# Fitting a nanobody to the ribonuclease P protein component

The surface this nanobody covers on its target, the ribonuclease P protein component from Gammaproteobacteria, spans a helix bearing phenylalanines, strands lined with aliphatic side chains, and loops rich in lysine and arginine. All structures and binding outcomes here are computed rather than measured.

Target sequence: MSQGKTWPADADQCSEPITASARPQGFPRRLRLLSREDFQRVFDDTRCKSVDENLLVLATPNGRDYPRLGLAISKRNVKTAVGRNRVKRLVRESFRRHRQQLAGLDIVVLSRHATHDSSNPGLLHSLNRHWRRLVKRCANSSSS

Starting nanobody: EVQLVESGGGLVQAGGSLRLSCVASGITEELYVQAWYRQPPGNERDWVATIANDKTMYADSVKGRFTVSRDNAKNTLYLQMNSLEPEDTATYYCWDLLYKIWGQGTLVTVSS

Predicted starting complex, target first:
């Protein structure tokens, strides 16, 4: 409650983020890239990227004190719904664990050809490397 | 070396349709994020449509009339343009994010 504004807890458009954040794997709406404009801005103004056989990860500064994440996990790269859900879950969990170092970035994670066959430890290792590279590259591309 | 070559532009009357193609050559892996832009005469280059893996996105001015698609086996990006209007007149460019390259453009002229 900031500044006396009360958020209703009912089914209005603003209740979904609170419900999602109550779970350990919650991905609240404020941490998500939801709109076409948000995705397109990352694509138009990609300031840093990291690529390996598993993932293509793109980022641009967002002017906020928190990061946001969007996902493009394709049916071509990950053929089963269970597999796509696994990848999305691992990406979201790794993102949540690294929120502080990723603050200020809008990030899009895209699946690639090797995503389908990646192990959980392998994908998590790949994500940790991607996050470190993004932070370095985004910092280098922002001139003071 | 990676190259993008657009084709399919031309002169069409208002209400008509065109399909643009953008063939990518010299690539070493699948294409992931590609887009169409257009530059009307005397104006800045404007975003038209993007395909990112399975996700498609469109500028408001073309939504419902244009469809972006991709044939990964042919490394070809398409733009199906229906219900064309004179304000759609522009040079259309394809773009690839991973390689950061543009095609040379294909001119579309829509006459009334």
């Amino acid at each position: 409650m900031s500044q006396g504004k009360t958020w209703p807890a009912d089914a209005d458009q603003c209740s979904e983020p609170i419900t999602a954040s109550a779970r350990p794997q919650g991905f609240p709406r404020r941490l998500r890239l939801l709109s076409r404009e948000d995705f397109q801005r990352v694509f138009d103004d990609t300031r840093c990227k990291s690529v390996d056989e598993n993932l293509l990860v793109l980022a641009t500064p967002n002017g906020r004190d928190y990061p946001r994440l969007g996902l493009a996990i394709s049916k071509r790269n990950v053929k089963t719904a269970v597999g796509r859900n696994r990848v999305k879950r691992l990406v979201r969990e790794s993102f949540r664990r690294h929120r502080q170092q990723l603050a200020g970035l809008d990030i899009v994670v895209l699946s690639r050809h090797a995503t389908h066959d990646s192990s959980n430890p392998g994908l998590l290792h790949s994500l940790n490397r991607h996050w470190r590279r993004l932070v370095k590259r985004c910092a280098n591309s922002s001139s003071s | 070396e990676v190259q993008l070559v657009e084709s399919g532009g031309g002169l069409v009357q208002a209400g008509g349709s065109l399909r643009l193609s953008c063939v990518a050559s010299g690539i070493t892996e699948e294409l992931y994020v590609q887009a169409w832009y257009r530059q009307p005469p005397g104006n800045e280059r404007d975003w038209v449509a993007t395909i990112a893996n399975d996700k498609t996105m469109y500028a408001d001015s073309v939504k419902g009339r244009f469809t972006v698609s991709r044939d990964n086996a042919k490394n070809t990006l398409y733009l199906q343009m229906n219900s064309l209007e004179p304000e759609d007149t522009a040079t259309y460019y394809c773009w690839d994010l991973l390689y950061k390259i543009w095609g040379q453009g294909t001119l579309v002229t829509v006459s009334s």

Numbering runs sequentially along each chain, without an antibody numbering scheme. Each mutant is made from and compared with the baseline, the best design so far.

## CDR2 and CDR3 along the helix and strands

Does Y58F make the nanobody a better or a worse binder?

Neither; predicted binding stays comparable. Y58 in CDR2 hydrogen-bonds to target R36 through its backbone, while F58 keeps no lasting contact. Neither that bond nor the tyrosine hydroxyl seems to matter much, and the baseline stays as it is.

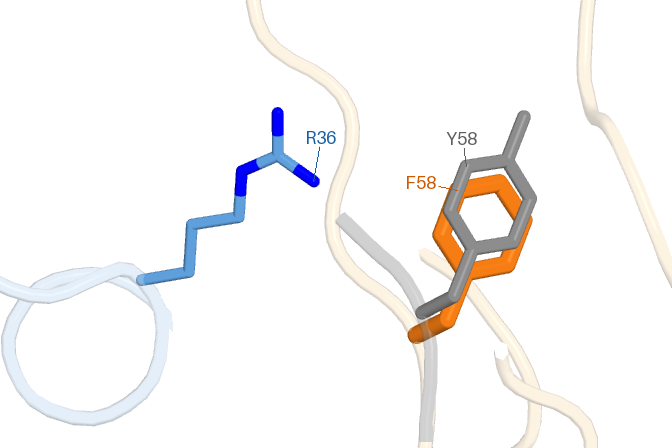
Y58F is shown near target R36, with the old side chain gray, the new one orange and target residues blue. The close-ups each come from a single predicted structure, whose polar contacts are dashed; a bond that most other predictions lack is treated as absent in the text.

True or false: with L98T, the nanobody is predicted to bind as well as the baseline?

True, it fares about the same, and the change is not kept. The backbone of L98 in CDR3 hydrogen-bonds to target K49, which T98 only grazes. Elsewhere, binder T50 settles against target Q40, and binder E29 loses its salt bridge to target R112. These shifts may be minor or may offset one another.

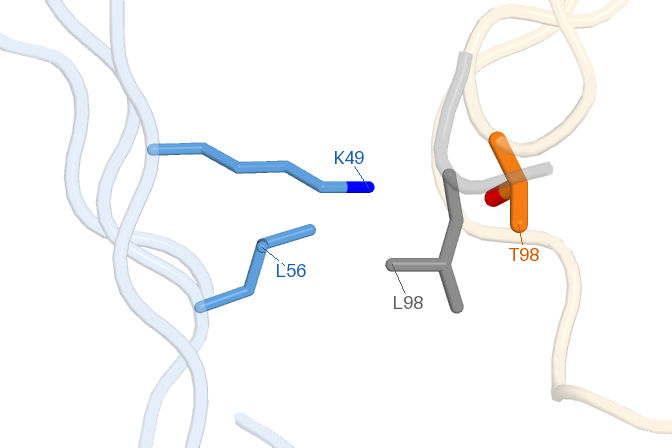
L98T is shown with target K49 and L56.

How does L97F alter the way the nanobody recognises the target?

Predicted recognition worsens, so L97 stays. This CDR3 leucine rests against target F43 and L58, bridging helix and strand. The mutant cannot be placed reliably, so its contacts are unknown, but a rigid ring may be too bulky for that hydrophobic space.

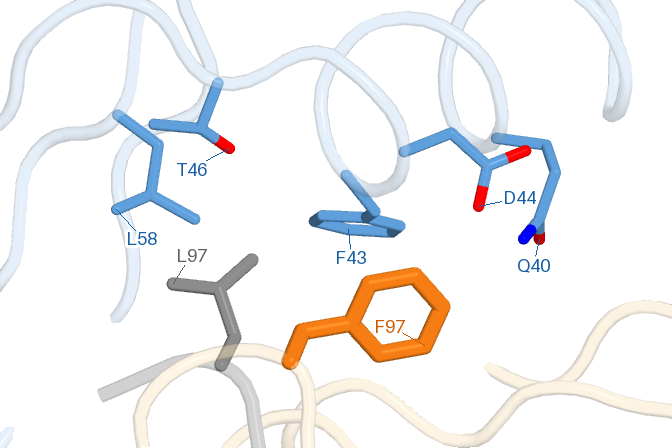
L97F is shown with target Q40, F43, D44, T46 and L58.

## CDR1 and CDR2 beside the basic loops

Does E29L/Y32F/Y58F compromise or help recognition of the target?

It compromises predicted recognition and is dropped. In the baseline's CDR1, E29 forms a salt bridge with target R112 and Y32 lies against the same arginine, while binder Y58 bonds to target R36. The mutant has no dependable bound arrangement. Removing polar groups beside an arginine may be costly, and Y58F is neutral alone, but no single change can be blamed.

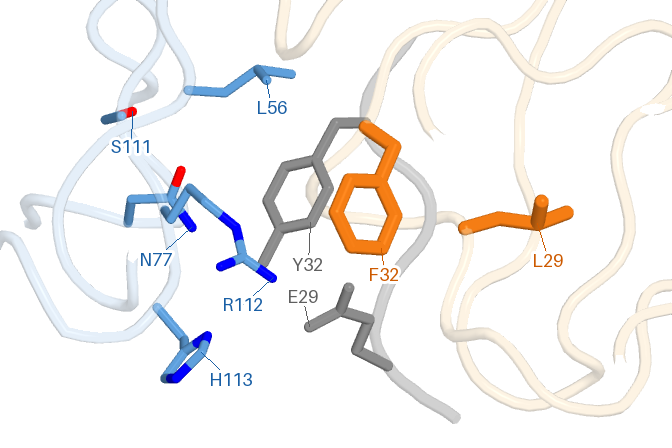
E29L and Y32F are shown with target L56, N77, S111, R112 and H113.

What does N53Y do to affinity for the target?

It leaves predicted affinity about level, and N53 remains. This CDR2 asparagine hydrogen-bonds to target S111 and to the backbone at A72 and S111, and touches S74. Tyrosine keeps the S111 backbone bond and lies against target A72, S74 and L110. Binder K55 also reaches target A72, while binder D54 leaves target S74. Added packing plausibly makes up for the lost hydrogen bonding.

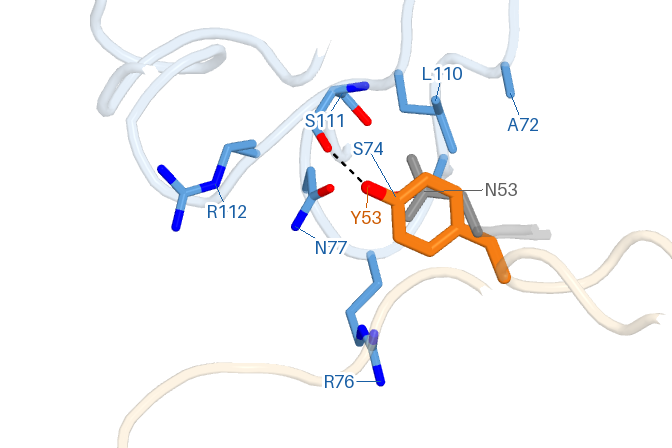
N53Y is shown with target residues including A72, S74, L110 and S111.

Could E29Y/E30Q/D54N shift binding strength up or down?

Down, and by a large predicted margin, so the baseline stands. Beforehand, binder E29 pairs with target R112, binder E30 brushes target N77, and binder D54 touches target S74 and hydrogen-bonds to the K75 backbone. The mutant finds no convincing fit. Each change removes a negative charge facing basic loops, which may weaken attraction, though their separate effects are unknown.

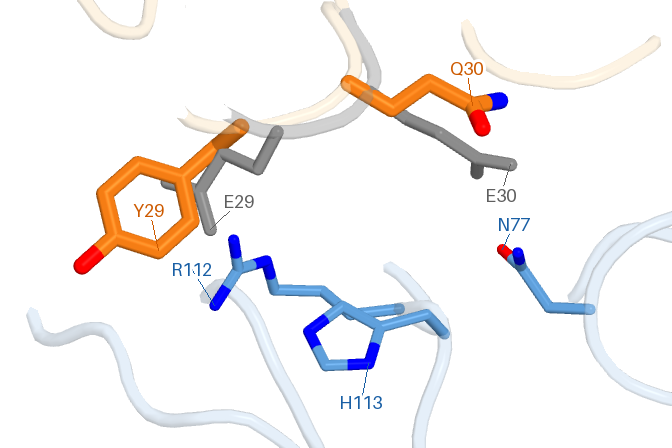
E29Y and E30Q are shown with target N77, R112 and H113, with the mutant laid onto the earlier design's pose.

## CDR2 between the helix and the K75 loop

Is the nanobody a better or a worse binder with T50P?

A far worse one in the prediction, so T50 stays. This CDR2 threonine hydrogen-bonds to target Q40 and leans on target F43. Proline has no hydroxyl for that bond and may also distort the backbone, though the mutant's placement is too uncertain to tell.

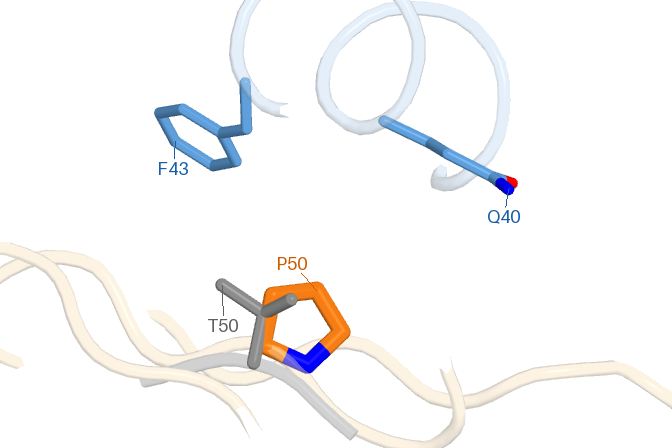
T50P is shown with target Q40 and F43.

True or false: with T50A, the nanobody is predicted to bind as well as the baseline?

False; it is expected to bind far less well and is set aside. No trustworthy complex emerges. Alanine is much easier on a backbone than proline, yet it too lacks the hydroxyl that bonds to target Q40. Together the two mutants suggest that the threonine side chain itself matters.

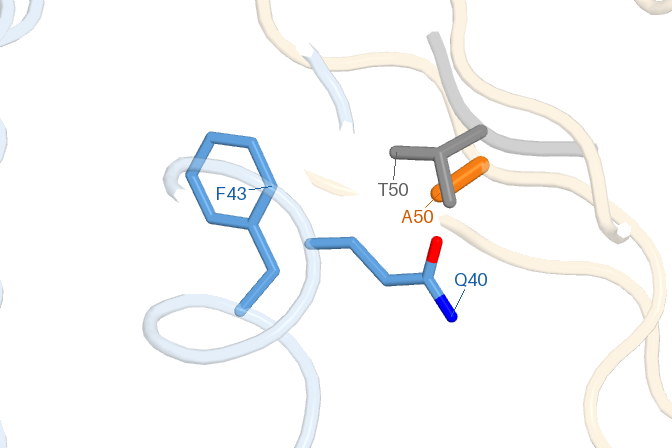
T50A is shown with target Q40 and F43.

How does D54T alter recognition of the target?

Predicted recognition worsens, and the change is not kept. Binder D54 sits against target S74 and bonds to the K75 backbone, whereas the threonine's contacts cannot be established. A carboxylate accepts hydrogen bonds well and complements nearby target K75 and R76, so its loss is a plausible cause.

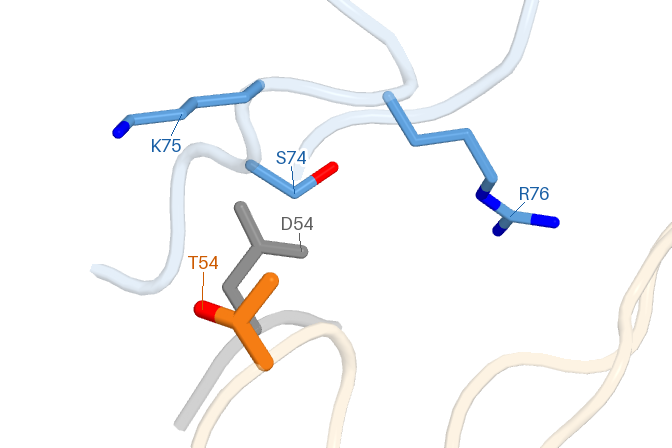
D54T is shown with target S74, K75 and R76.

Does A52H compromise or help recognition of the target?

It severely compromises predicted recognition, so A52 stays. This small CDR2 residue sits directly against target F43. The mutant yields no credible binding position, perhaps because a larger, polar ring cannot fit where a methyl group does.

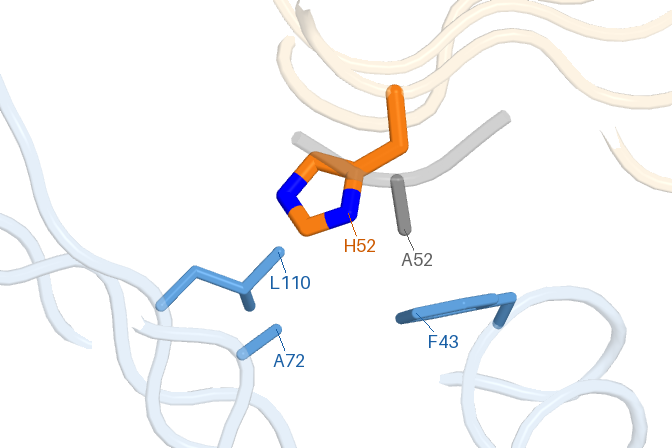
A52H is shown with target F43, A72 and L110.

## CDR2, CDR1 and the edge of the interface

What does T56Y do to affinity for the target?

It raises predicted affinity, and this mutant becomes the baseline. Neither threonine nor tyrosine at this CDR2 position holds a steady contact with the target, so direct contacts do not explain the gain. Binder N53 and K55 now both rest on target A72, which hints at an indirect effect on how CDR2 sits.

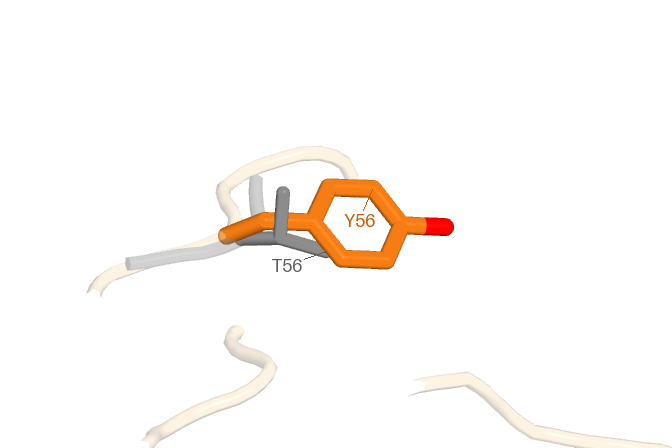
T56Y is shown, with no target residue close enough to be drawn.

Could E29N/N53L/D54E shift binding strength up or down?

Up, according to the prediction, and all three changes carry forward. Binder N29 only skims target R112, giving up the salt bridge. Binder L53 loses the asparagine's hydrogen bonds but stays against target A72, S74 and L110, a largely nonpolar patch that should suit leucine. The longer binder E54 keeps the charge, touches target S74 and K75, and bonds to the backbone of both K75 and R76.

Elsewhere, binder T50 comes off target F43, and binder K63 is no longer close to the like charge of target R36. The gain belongs to the set, since no mutant isolates any of its changes.

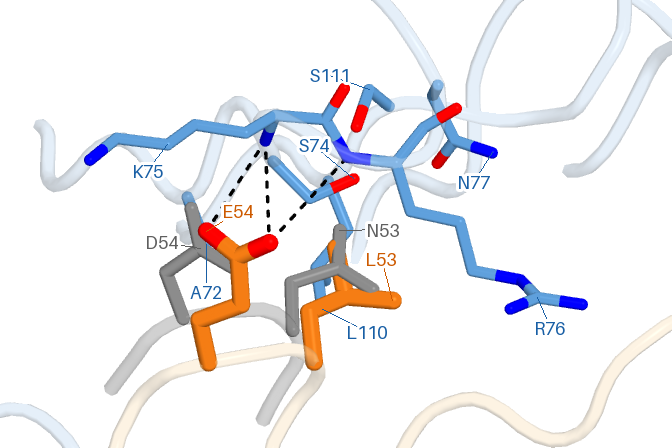
N53L and D54E are shown with target residues including A72, S74, K75, R76 and L110.

Does K55M make the nanobody a better or a worse binder?

A better one in the prediction, and M55 joins the baseline. The CDR2 lysine lies against target F39 and A72, while methionine lies against target F39 and R36. Methionine offers a similarly long, flexible chain without the positive charge, which probably suits an aromatic ring with an arginine beside it.

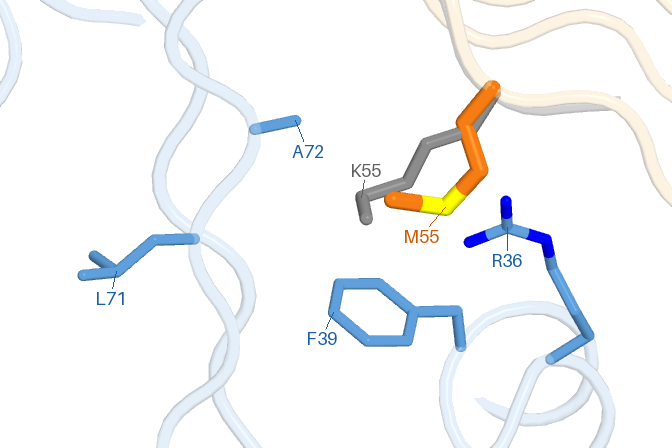
K55M is shown with target R36, F39, L71 and A72.

True or false: with Y32E, the nanobody is predicted to bind as well as the baseline?

True, and more: it is predicted to bind better, and becomes the baseline. Y32 in CDR1 touches target L56 and R112 and hydrogen-bonds to the arginine. Glutamate keeps both neighbours and forms a salt bridge in place of that bond, a likely source of the gain. Binder N29 also meets target H113 and binder L98 meets target V51, while binder E30 loses a hydrogen bond to target N77.

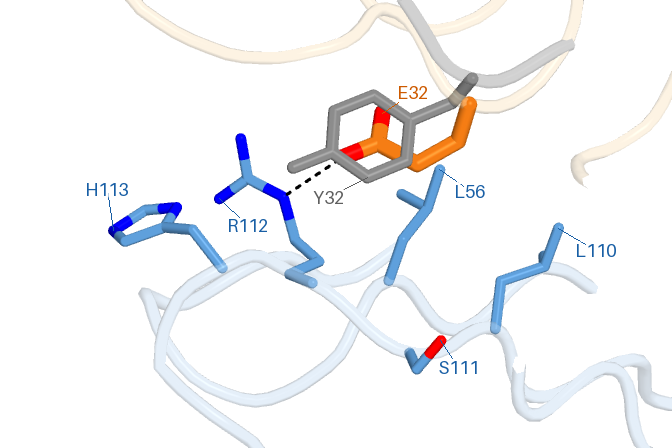
Y32E is shown with target L56, L110, S111, R112 and H113.

How does Y56D alter the way the nanobody recognises the target?

Predicted recognition worsens sharply, so Y56 stays. The binder's tyrosine only grazes target R36, and aspartate makes no lasting contact, so local contacts explain little. Farther off, binder N29 leaves target H113, binder L98 leaves target V51, and binder L97 loses its backbone bond to target K49, although binder M57 gains contact with target F39. Tyrosine may support the nanobody's binding shape better than either threonine or aspartate.

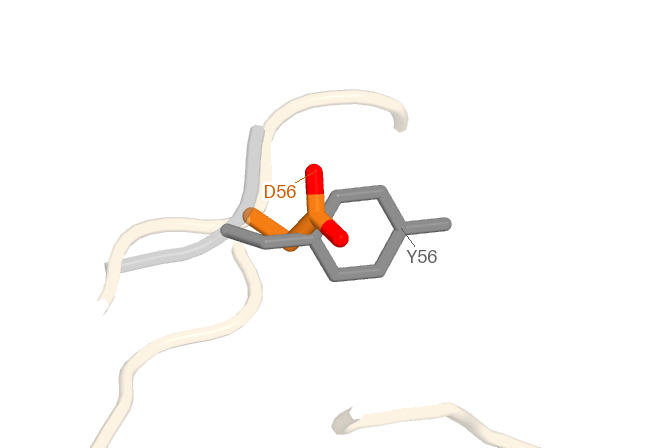
Y56D is shown, with no target residue near enough to be drawn.

## CDR3 between helix and strand

Does L97T compromise or help recognition of the target?

It greatly compromises predicted recognition, and L97 is retained. The binder's leucine touches target F43 and L58 and bonds through its backbone to target K49. Threonine still touches F43 and hydrogen-bonds to its backbone, but loses the other two partners.

Binder E32 also stops packing against target L56 and R112, and binder E54 loses its bond to the target K75 backbone. New contacts from binder W47 to target Q40 and from binder T50 to target F43 do not make up the difference. With phenylalanine also faring worse, this site appears to need leucine's size and shape as well as its hydrophobicity.

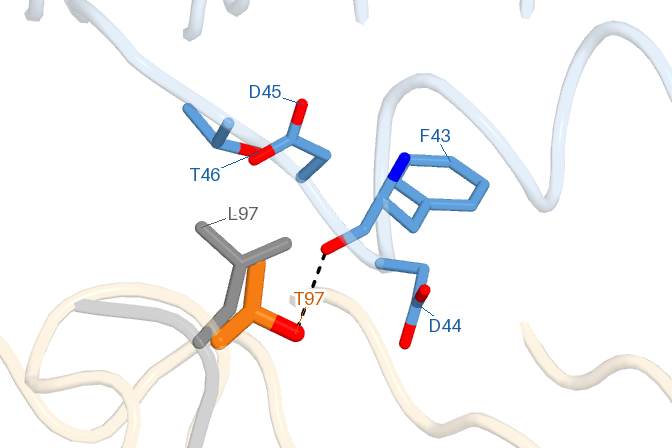
L97T is shown with target F43, D44, D45 and T46, with the old binder laid onto the new pose.

## The whole interface

The best design carries E29N/Y32E/N53L/D54E/K55M/T56Y. It is predicted to bind far better than the starting nanobody, and its interface is modelled with confidence.

Final sequence: EVQLVESGGGLVQAGGSLRLSCVASGITNELEVQAWYRQPPGNERDWVATIALEMYMYADSVKGRFTVSRDNAKNTLYLQMNSLEPEDTATYYCWDLLYKIWGQGTLVTVSS

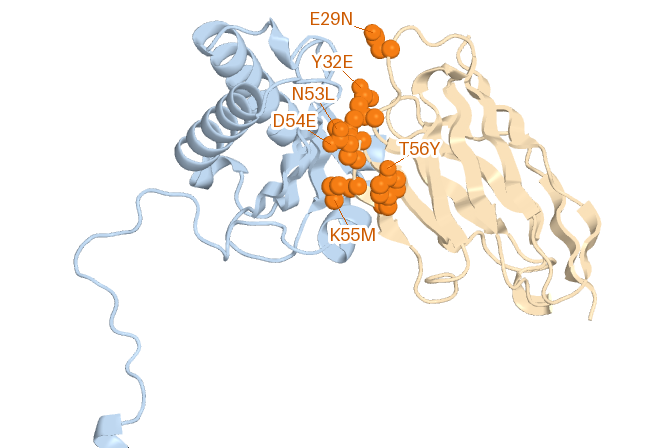
The whole final complex is shown with the target pale blue, the binder pale orange and the side chains that differ from the start as orange spheres.

What does this target want from a binder?

The predictions favor a closely fitted hydrophobic centre around target F43, made by binder V33, A52, M57 and L97, with a small side chain at 52 and leucine at 97. Beside it, they favor the hydroxyl of binder T50 bonding to target Q40, and an uncharged methionine at binder position 55 against target F39. Binder position 53 accepts asparagine, tyrosine or leucine, while 56 does best with tyrosine despite little direct contact.

Toward the basic loops, the predictions favor well-placed acids: glutamate at binder position 32 for target R112, and a carboxylate at binder position 54 for the target K75 backbone. The salt bridge from binder E29 appears dispensable. The choices they disfavor in the binder are rings at 52 or 97, a short polar side chain at 97, alanine or proline at 50, aspartate at 56, and stripping the negative charge that faces the basic loops.